A glutamate sat on a strand of methyltransferase-like protein 5 from Euryarchaeota, offering a negative charge beside a patch of proline, valine and leucine. This was the site for a 117-residue nanobody, whose variants were each compared with the best design so far, the current lead. Nothing here was measured in a lab: all structures and binding effects were computed predictions.

Target sequence: MNLRHLEMRLERLAGFERPTTRLEQYQTPAPVAARLLHHAAMQGAIEGRVVSDLGCGTGILACGAALLGASPVTGIDIDPAAIAVARRNAETLGVSVEFLVADVRDPGVDWAGLACDTVVMNPPFGAQKAHADRPFIDRALELAGEVYGIFNEGSTPFVAAYTEGRATVEEVIRCAFPMKRTFAHHRKDRVDITVEVIHLRRI

Starting nanobody, numbered sequentially rather than by an antibody scheme: QVQLQESGGGLVQPGGSLRLSCAASGSISRFYYVGWYRQAPGKQRELVAAIYREGTTRYADSVKGRFTISRDNAKNTVYLQMNSLKPEDTAVYYCTAFSLSLSKSYWGQGTQVTVSS

Computed backbone of the complex, before any changes:
């Protein structure tokens, strides 16, 4: 499956029904999800691999990984309502994804038993709580030797510093895409949003 | 709650083979995966092999091509066929099962495998 075909398949997925700002619930745009997953697949990190999606939300990364031949795929999110949408999205695509409602910070989960080959994630950017991505980065590096995460533009130096001695930054892909912005007084044309897809390899 | 009991360990010469069995007291088909870990003296417990509910298998690099995991869901039994055994494979081998819904691992008591001349 090429990048364009993957993007088209992911574009049809349902988003959050009642997104909450506190949880930074925002569906990953299909172009970004497809770019991350296609890149990871070209690196051999997806097909035939055990993949986890940390903070999976409505499951776009998990479902895309399953489309590209990951098996099993597990989506993990604190919000059971988001996971309910993710299950429906997996059914819509005809893929098999396992789901777990859990907080990535919960020490009561046997995380060692969830070790996998690859983590994909779009963690919170920290708009509501400083360093909200750190528990996700820590858990991802505990679970897998290969981690692909979506971060805000400019995040790479901070991620590299935070993970020093635990992982290396193997590659950074900048993704720019238009996003409609709504203002109270007038409609503005699309605003380009830039994110960084960061590939971490555990030392 | 499930109980796991390993059998089939023992003493074998280098290059030999053993087949480990793990009998479960309940259904193994509901677990996210079932598998084998091992622990050598003075070392940490490490994954040897796992078979996931949908049939995918995972192996430690040190055993790929030599070990084969399989299961019989009707008999609630997991197997580990160990071929071309090396002294480095000497360890206690533990059967394990992981429940995704409970986020918890279950462990057997272990069976000793010793590879020695």
């Amino acid at each position: 499956m090429n990048l364009r075909h993957l993007e088209m398949r992911l574009e049809r997925l349902a988003g959050f029904e009642r997104p909450t700002t506190r949880l930074e619930q925002y569906q990953t745009p299909a172009p970004v999800a497809a770019r991350l997953l296609h890149h990871a697949a070209m690196q051999g990190a997806i097909e035939g691999r055990v993949v986890s999606d940390l903070g999976c939300g409505t499951g776009i990364l998990a479902c895309g990984a399953a489309l590209l031949g990951a098996s099993p795929v597990t989506g993990i999110d604190i919000d059971p309502a988001a996971i309910a949408v993710a299950r429906r999205n997996a059914e819509t695509l005809g893929v098999s994804v396992e789901f777990l409602v859990a907080d990535v910070r919960d020490p009561g989960v046997d995380w060692a038993g969830l070790a996998c080959d690859t983590v994909v994630m779009n963690p919170p950017f920290g708009a509501q709580k400083a360093h909200a991505d750190r528990p996700f980065i820590d858990r991802a590096l505990e679970l897998a030797g290969e981690v692909y995460g979506i971060f805000n533009e400019g995040s790479t130096p901070f991620v590299a510093a935070y993970t020093e001695g635990r992982a290396t930054v193997e590659e950074v892909i900048r993704c720019a895409f238009p996003m409609k912005r709504t203002f109270a007084h007038h409609r503005k044309d699309r605003v380009d949003i830039t994110v960084e897809v960061i590939h971490l390899r555990r030392i | 709650q499930v109980q796991l009991q390993e059998s089939g360990g023992g003493l074998v010469q280098p290059g030999g083979s053993l087949r480990l069995s793990c009998a479960a007291s309940g259904s193994i088909s509901r677990f996210y995966y079932v598998g084998w870990y091992r622990q050598a003296p003075g070392k940490q417990r490490e994954l040897v092999a796992a078979i996931y509910r949908e049939g995918t298998t995972r192996y430690a690099d040190s055993v790929k091509g030599r070990f084969t995991i399989s299961r019989d869901n009707a008999k609630n039994t997991v197997y580990l066929q160990m071929n071309s055994l090396k002294p480095e494979d000497t360890a206690v081998y533990y059967c394990t099962a992981f429940s995704l819904s409970l986020s918890k691992s279950y462990w057997g008591q272990g069976t000793q495998v010793t590879v020695s001349s």

In the starting model, that glutamate, target Glu98, formed a salt bridge with Arg53 in the nanobody's CDR2 loop. CDR2 also reached target Val50, Ser71, Pro72 and Asp117. CDR1 touched target Thr74 and Gly113, among others, while CDR3 ran along target Val109, Asp110 and Leu114.

## Arg53→Tyr + Ser105→Lys

Compared with the starting design, Arg53→Tyr + Ser105→Lys was predicted to reduce affinity sharply. Binder Arg53 had paired with target Glu98, and binder Ser105 had hydrogen-bonded to target Asp110. The variant could not be placed reliably on the target. Tyrosine lacks arginine's charge, and lysine may have been too long for serine's place, but either mutation could have been responsible.

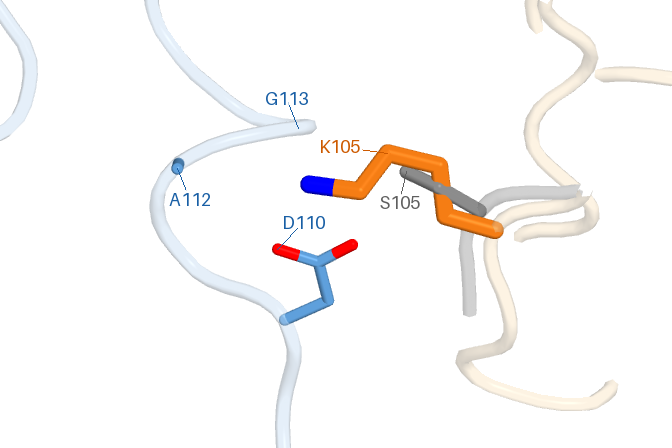
Ser105→Lys overlaid on the earlier pose near target Asp110, Ala112 and Gly113, with the old side chain gray, the new one orange and target residues blue. Each close-up shows one of several predicted models, with close polar atoms joined by dashes; the text follows the consensus of the predictions, so the two can differ.

## Phe98→Thr + Leu100→Arg

For the Phe98→Thr + Leu100→Arg variant, predicted binding strength shrank greatly. Binder Phe98 had rested against target Asp110, Gly113 and Leu114, and binder Leu100 against target Glu98 and Leu100. No dependable binding arrangement emerged, perhaps because a small polar group and a charged one were poor replacements for that nonpolar surface.

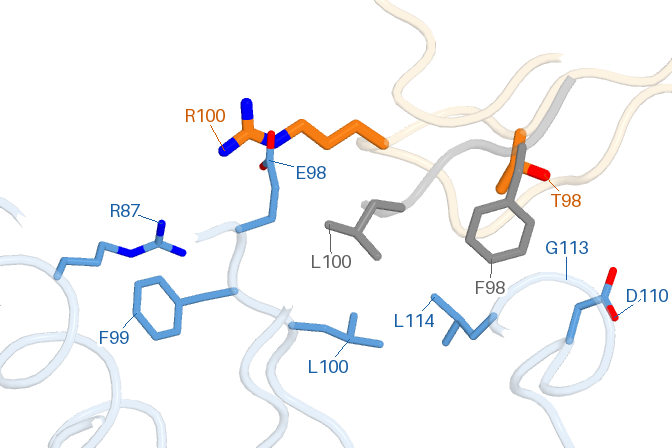
Phe98→Thr + Leu100→Arg overlaid on the earlier pose, near target Glu98, Leu100, Asp110 and Leu114.

## Phe98→His

Phe98→His alone sent predicted binding far below the current lead and left the nanobody's placement uncertain. Histidine kept a ring but made it smaller and more polar, which probably suited the surface around target Gly113 and Leu114 poorly.

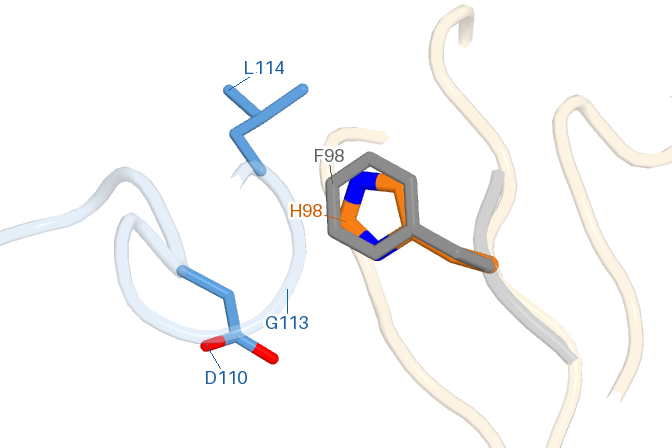
Phe98→His overlaid on the earlier pose beside target Asp110, Gly113 and Leu114.

## Tyr32→Ile + Leu100→Phe

Tyr32→Ile + Leu100→Phe was expected to cut affinity severely. Binder Tyr32 had lain against target Pro72 and Glu98 and hydrogen-bonded to target Thr74. Isoleucine could not supply that bond, and phenylalanine added bulk at binder position 100. With no trustworthy model of the complex, both explanations remained guesses.

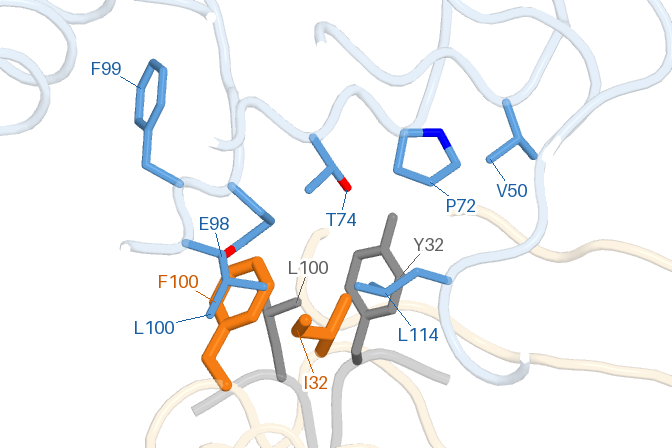
Tyr32→Ile + Leu100→Phe with target Pro72, Thr74, Glu98 and Leu100.

## Ser99→Asp + Leu102→Thr

With Ser99→Asp + Leu102→Thr, computed binding strength grew, and this variant became the current lead. Neither CDR3 position made a consistent contact with the target before or after, so the contacts did not explain the gain. Both mutations were carried forward.

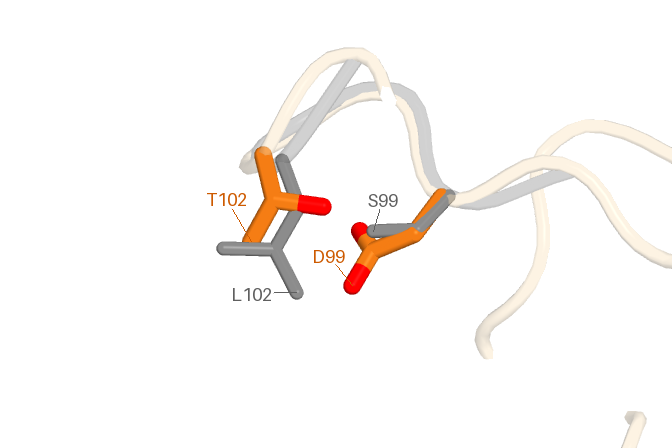
Ser99→Asp + Leu102→Thr, with no target residue close enough to draw.

## Phe98→Leu

Phe98→Leu brought predicted binding down from the current lead. Leucine still nestled against target Gly113 and Leu114 but lost the ring's contact with target Asp110. Elsewhere, binder Arg58 came away from target Val50. Nonpolar character alone was apparently insufficient without phenylalanine's broad, flat shape.

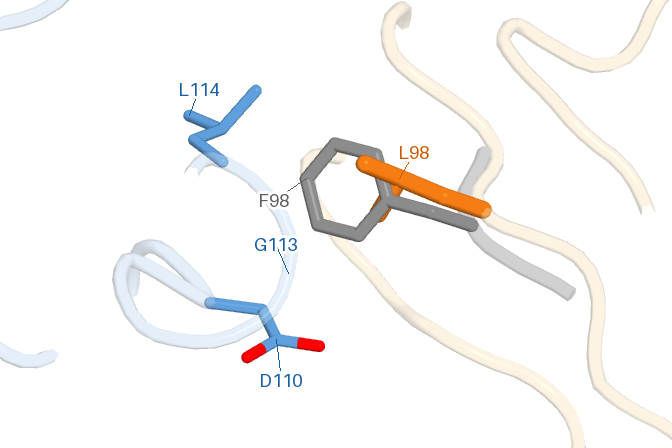
Phe98→Leu beside target Asp110, Gly113 and Leu114.

## Thr56→Asn + Arg58→Asp

Thr56→Asn + Arg58→Asp was predicted to weaken affinity greatly. Binder Thr56 had hydrogen-bonded to the side chain and backbone of target Ser71, while binder Arg58 had formed a salt bridge with target Asp117. The variant found no convincing fit. Putting an acid opposite another acid was a plausible cause, though the threonine's loss may also have mattered.

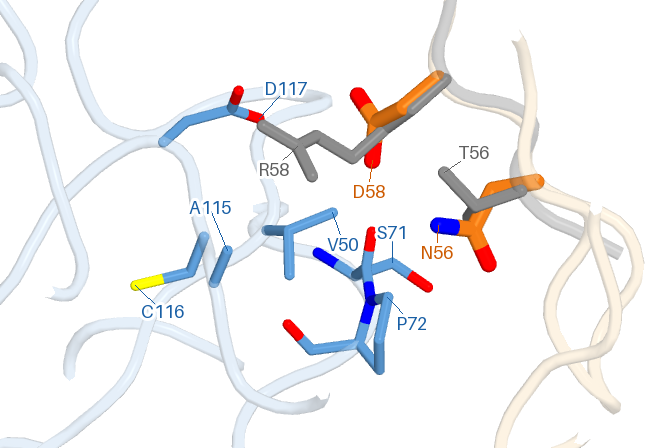
Thr56→Asn + Arg58→Asp overlaid on the earlier pose, near target Val50, Ser71, Pro72 and Asp117.

## Glu54→Ala

For the Glu54→Ala variant, modelled binding strengthened, and the mutation joined the current lead. The glutamate had hydrogen-bonded to target Ser71 and leaned on target Pro72, whereas alanine only grazed the serine. Lost contacts could not account for a gain. One possibility was that holding a charged group partly out of water had cost more than its hydrogen bond returned.

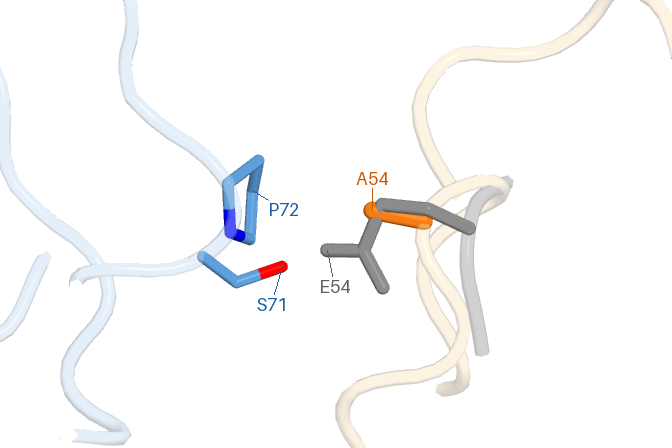
Glu54→Ala beside target Ser71 and Pro72.

## Tyr32→Ile + Lys104→Thr

Tyr32→Ile + Lys104→Thr drove predicted binding far down. Isoleucine lost the tyrosine's hold on target Pro72 and Thr74 and merely brushed target Glu98 and Leu114. Binder Leu100 also lost its packing, although binder Arg53 settled against target Glu98. Binder position 104 stayed at the fringe with either side chain, making the missing tyrosine the likelier, but unproven, cause.

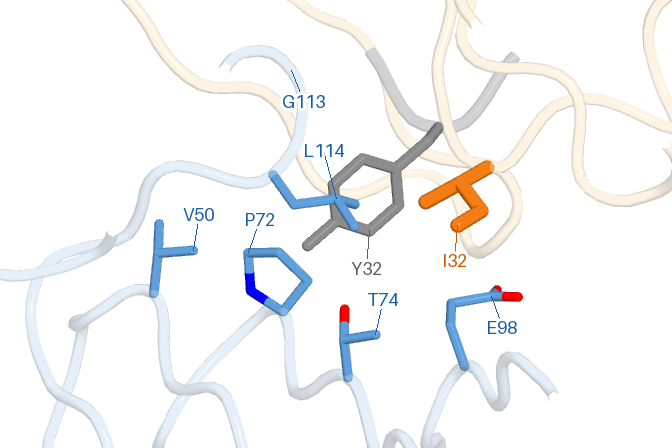
Tyr32→Ile among target Pro72, Thr74, Glu98 and Leu114.

## Tyr32→Val + Tyr33→Ser

Relative to the current lead, Tyr32→Val + Tyr33→Ser was predicted to lower affinity. Valine kept contact with target Glu98 but not Pro72 or Thr74, and serine scarcely reached target Gly113, where binder Tyr33 had rested. A new hydrogen bond from binder Lys104 to the backbone of target Gly108 apparently could not make up for the missing rings.

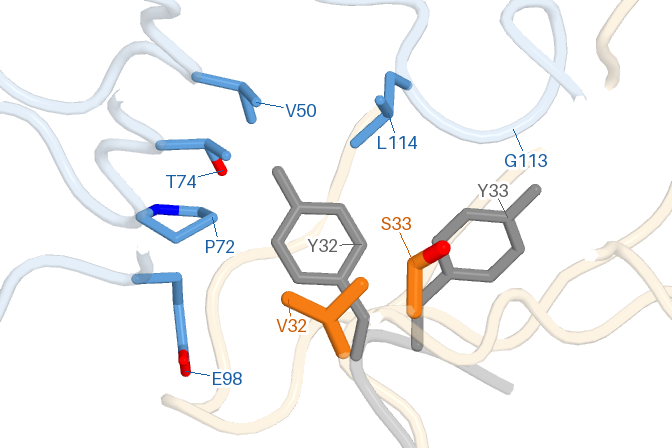
Tyr32→Val + Tyr33→Ser with target Pro72, Thr74, Glu98 and Gly113.

## Tyr32→Asn

With Tyr32→Asn, computed binding strength fell steeply. Asparagine hydrogen-bonded to target Glu98 but gave up the ring's packing and the bond to target Thr74. Binder Lys64 also ended up near target Arg49, another positive charge. This single mutation suggested that a polar group was no substitute for tyrosine's reach and aromatic surface.

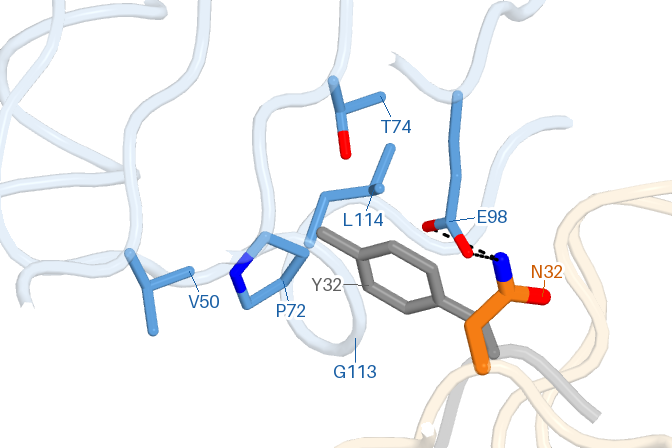
Tyr32→Asn near target Pro72, Thr74 and Glu98.

## Tyr52→Phe + Arg58→Asn

Tyr52→Phe + Arg58→Asn left predicted binding below the current lead. Phenylalanine preserved the tyrosine's packing against target Val50 and Pro72. Asparagine, however, lost the salt bridge to target Asp117 and hardly met target Val50. Binder Thr56 lost its bond to the backbone of target Ser71, while binder Lys104 gained one to that of target Gly108. The contacts pointed toward the arginine's loss without clearing the other mutation.

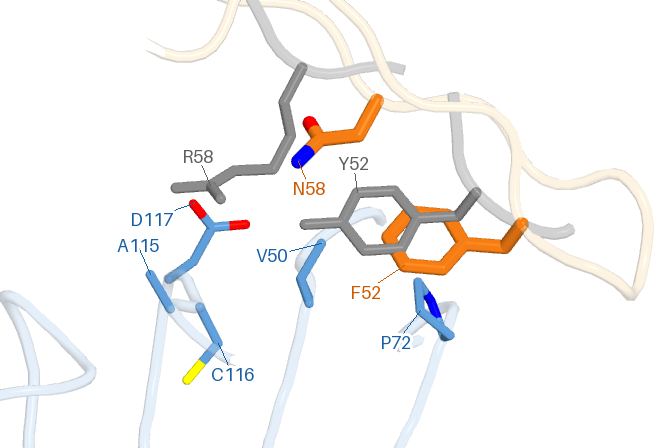
Tyr52→Phe + Arg58→Asn with target Val50, Pro72 and Asp117.

## Arg58→Tyr

Arg58→Tyr was expected to reduce affinity. The tyrosine made no lasting contact where arginine had engaged target Val50 and Asp117, and binder Leu100 slipped off target Glu98. As with the aspartate and asparagine variants, the result was consistent with a need for a long, positively charged side chain here.

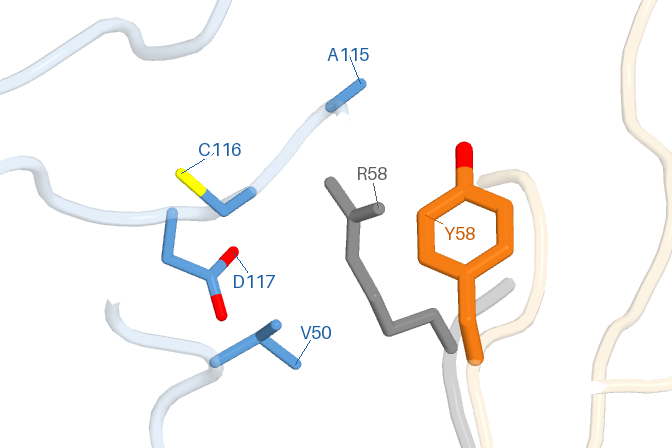
Arg58→Tyr near target Val50, Ala115, Cys116 and Asp117.

## Lys104→Arg

For the Lys104→Arg variant, predicted binding strength stayed about the same, and the current lead kept its lysine. That lysine only skimmed target Gly108 and Asp110, and arginine formed no persistent contact. A swap that preserved charge at the edge of the interface probably had little to disturb.

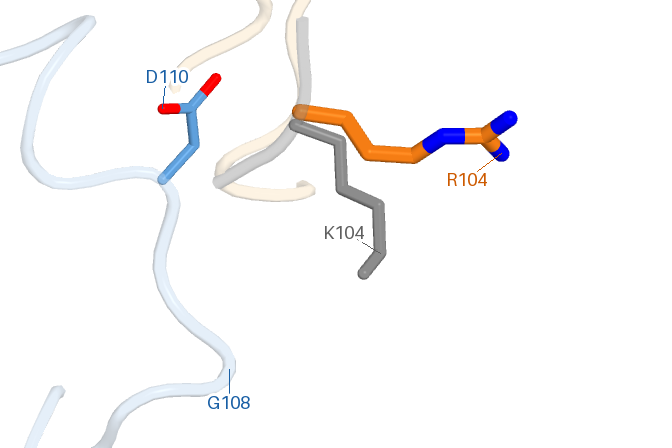
Lys104→Arg near target Gly108 and Asp110.

## Tyr33→His

Tyr33→His moved predicted binding up from the current lead and was kept. In that lead the tyrosine had simply rested on target Gly113, whereas histidine hydrogen-bonded to its backbone. Binder Tyr52 also gained a bond to the backbone of target Ala115, while binder Thr56 lost its bond to the side chain of target Ser71. Glycine leaves its backbone accessible, which may have suited the compact polar ring.

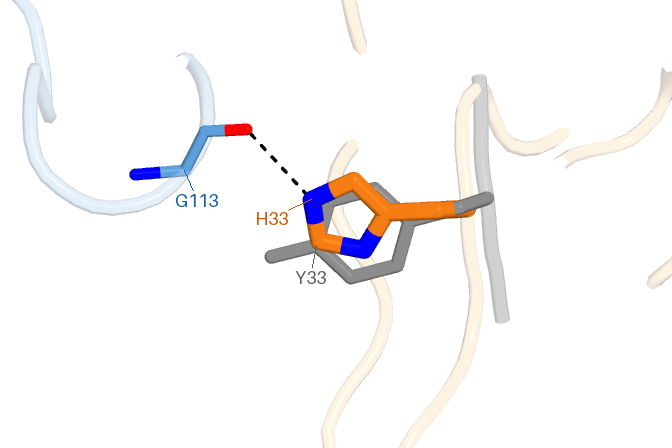
Tyr33→His beside target Gly113.

## What the predictions favored

The best design combined Tyr33→His + Glu54→Ala + Ser99→Asp + Leu102→Thr. It was predicted to bind far better than the start, with a confidently modelled interface.

Final nanobody: QVQLQESGGGLVQPGGSLRLSCAASGSISRFYHVGWYRQAPGKQRELVAAIYRAGTTRYADSVKGRFTISRDNAKNTVYLQMNSLKPEDTAVYYCTAFDLSTSKSYWGQGTQVTVSS

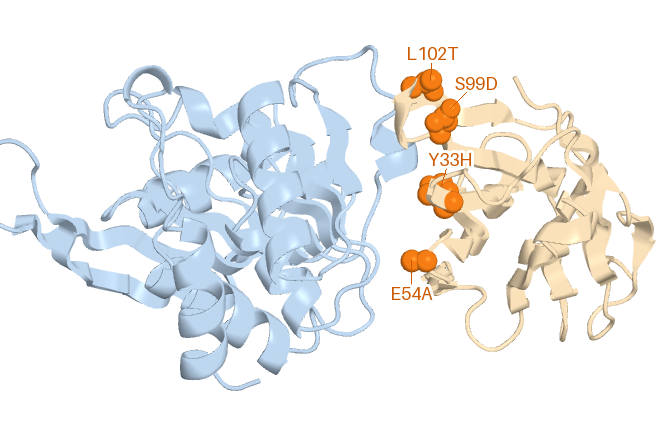
The final complex, with the target pale blue, the binder pale orange and the side chains that differ from the start as orange spheres.

The predictions favored aromatic anchors on the binder: Tyr32, covering target Pro72 and Glu98 while bonding to Thr74, and Phe98, spanning target Asp110, Gly113 and Leu114. They also favored arginines facing the target's acids, with binder Arg58 at Asp117 and binder Arg53 at Glu98, although Arg53 was never changed alone.

Around these, binder Tyr52 and Leu100 supplied nonpolar packing, and the compact polar residues His33, Thr56, Ser103 and Ser105 supplied hydrogen bonds, mostly to the target's backbone. Of those positions, only 33 was tested by itself. Alanine was preferred to glutamate at binder position 54, and binder Asp99 and Thr102 helped as a pair, for reasons the contacts did not reveal.

By these predictions, the changes to avoid were replacing the ring at binder position 32, making the side chain at 98 smaller or more polar, and removing the positive charge opposite target Asp117.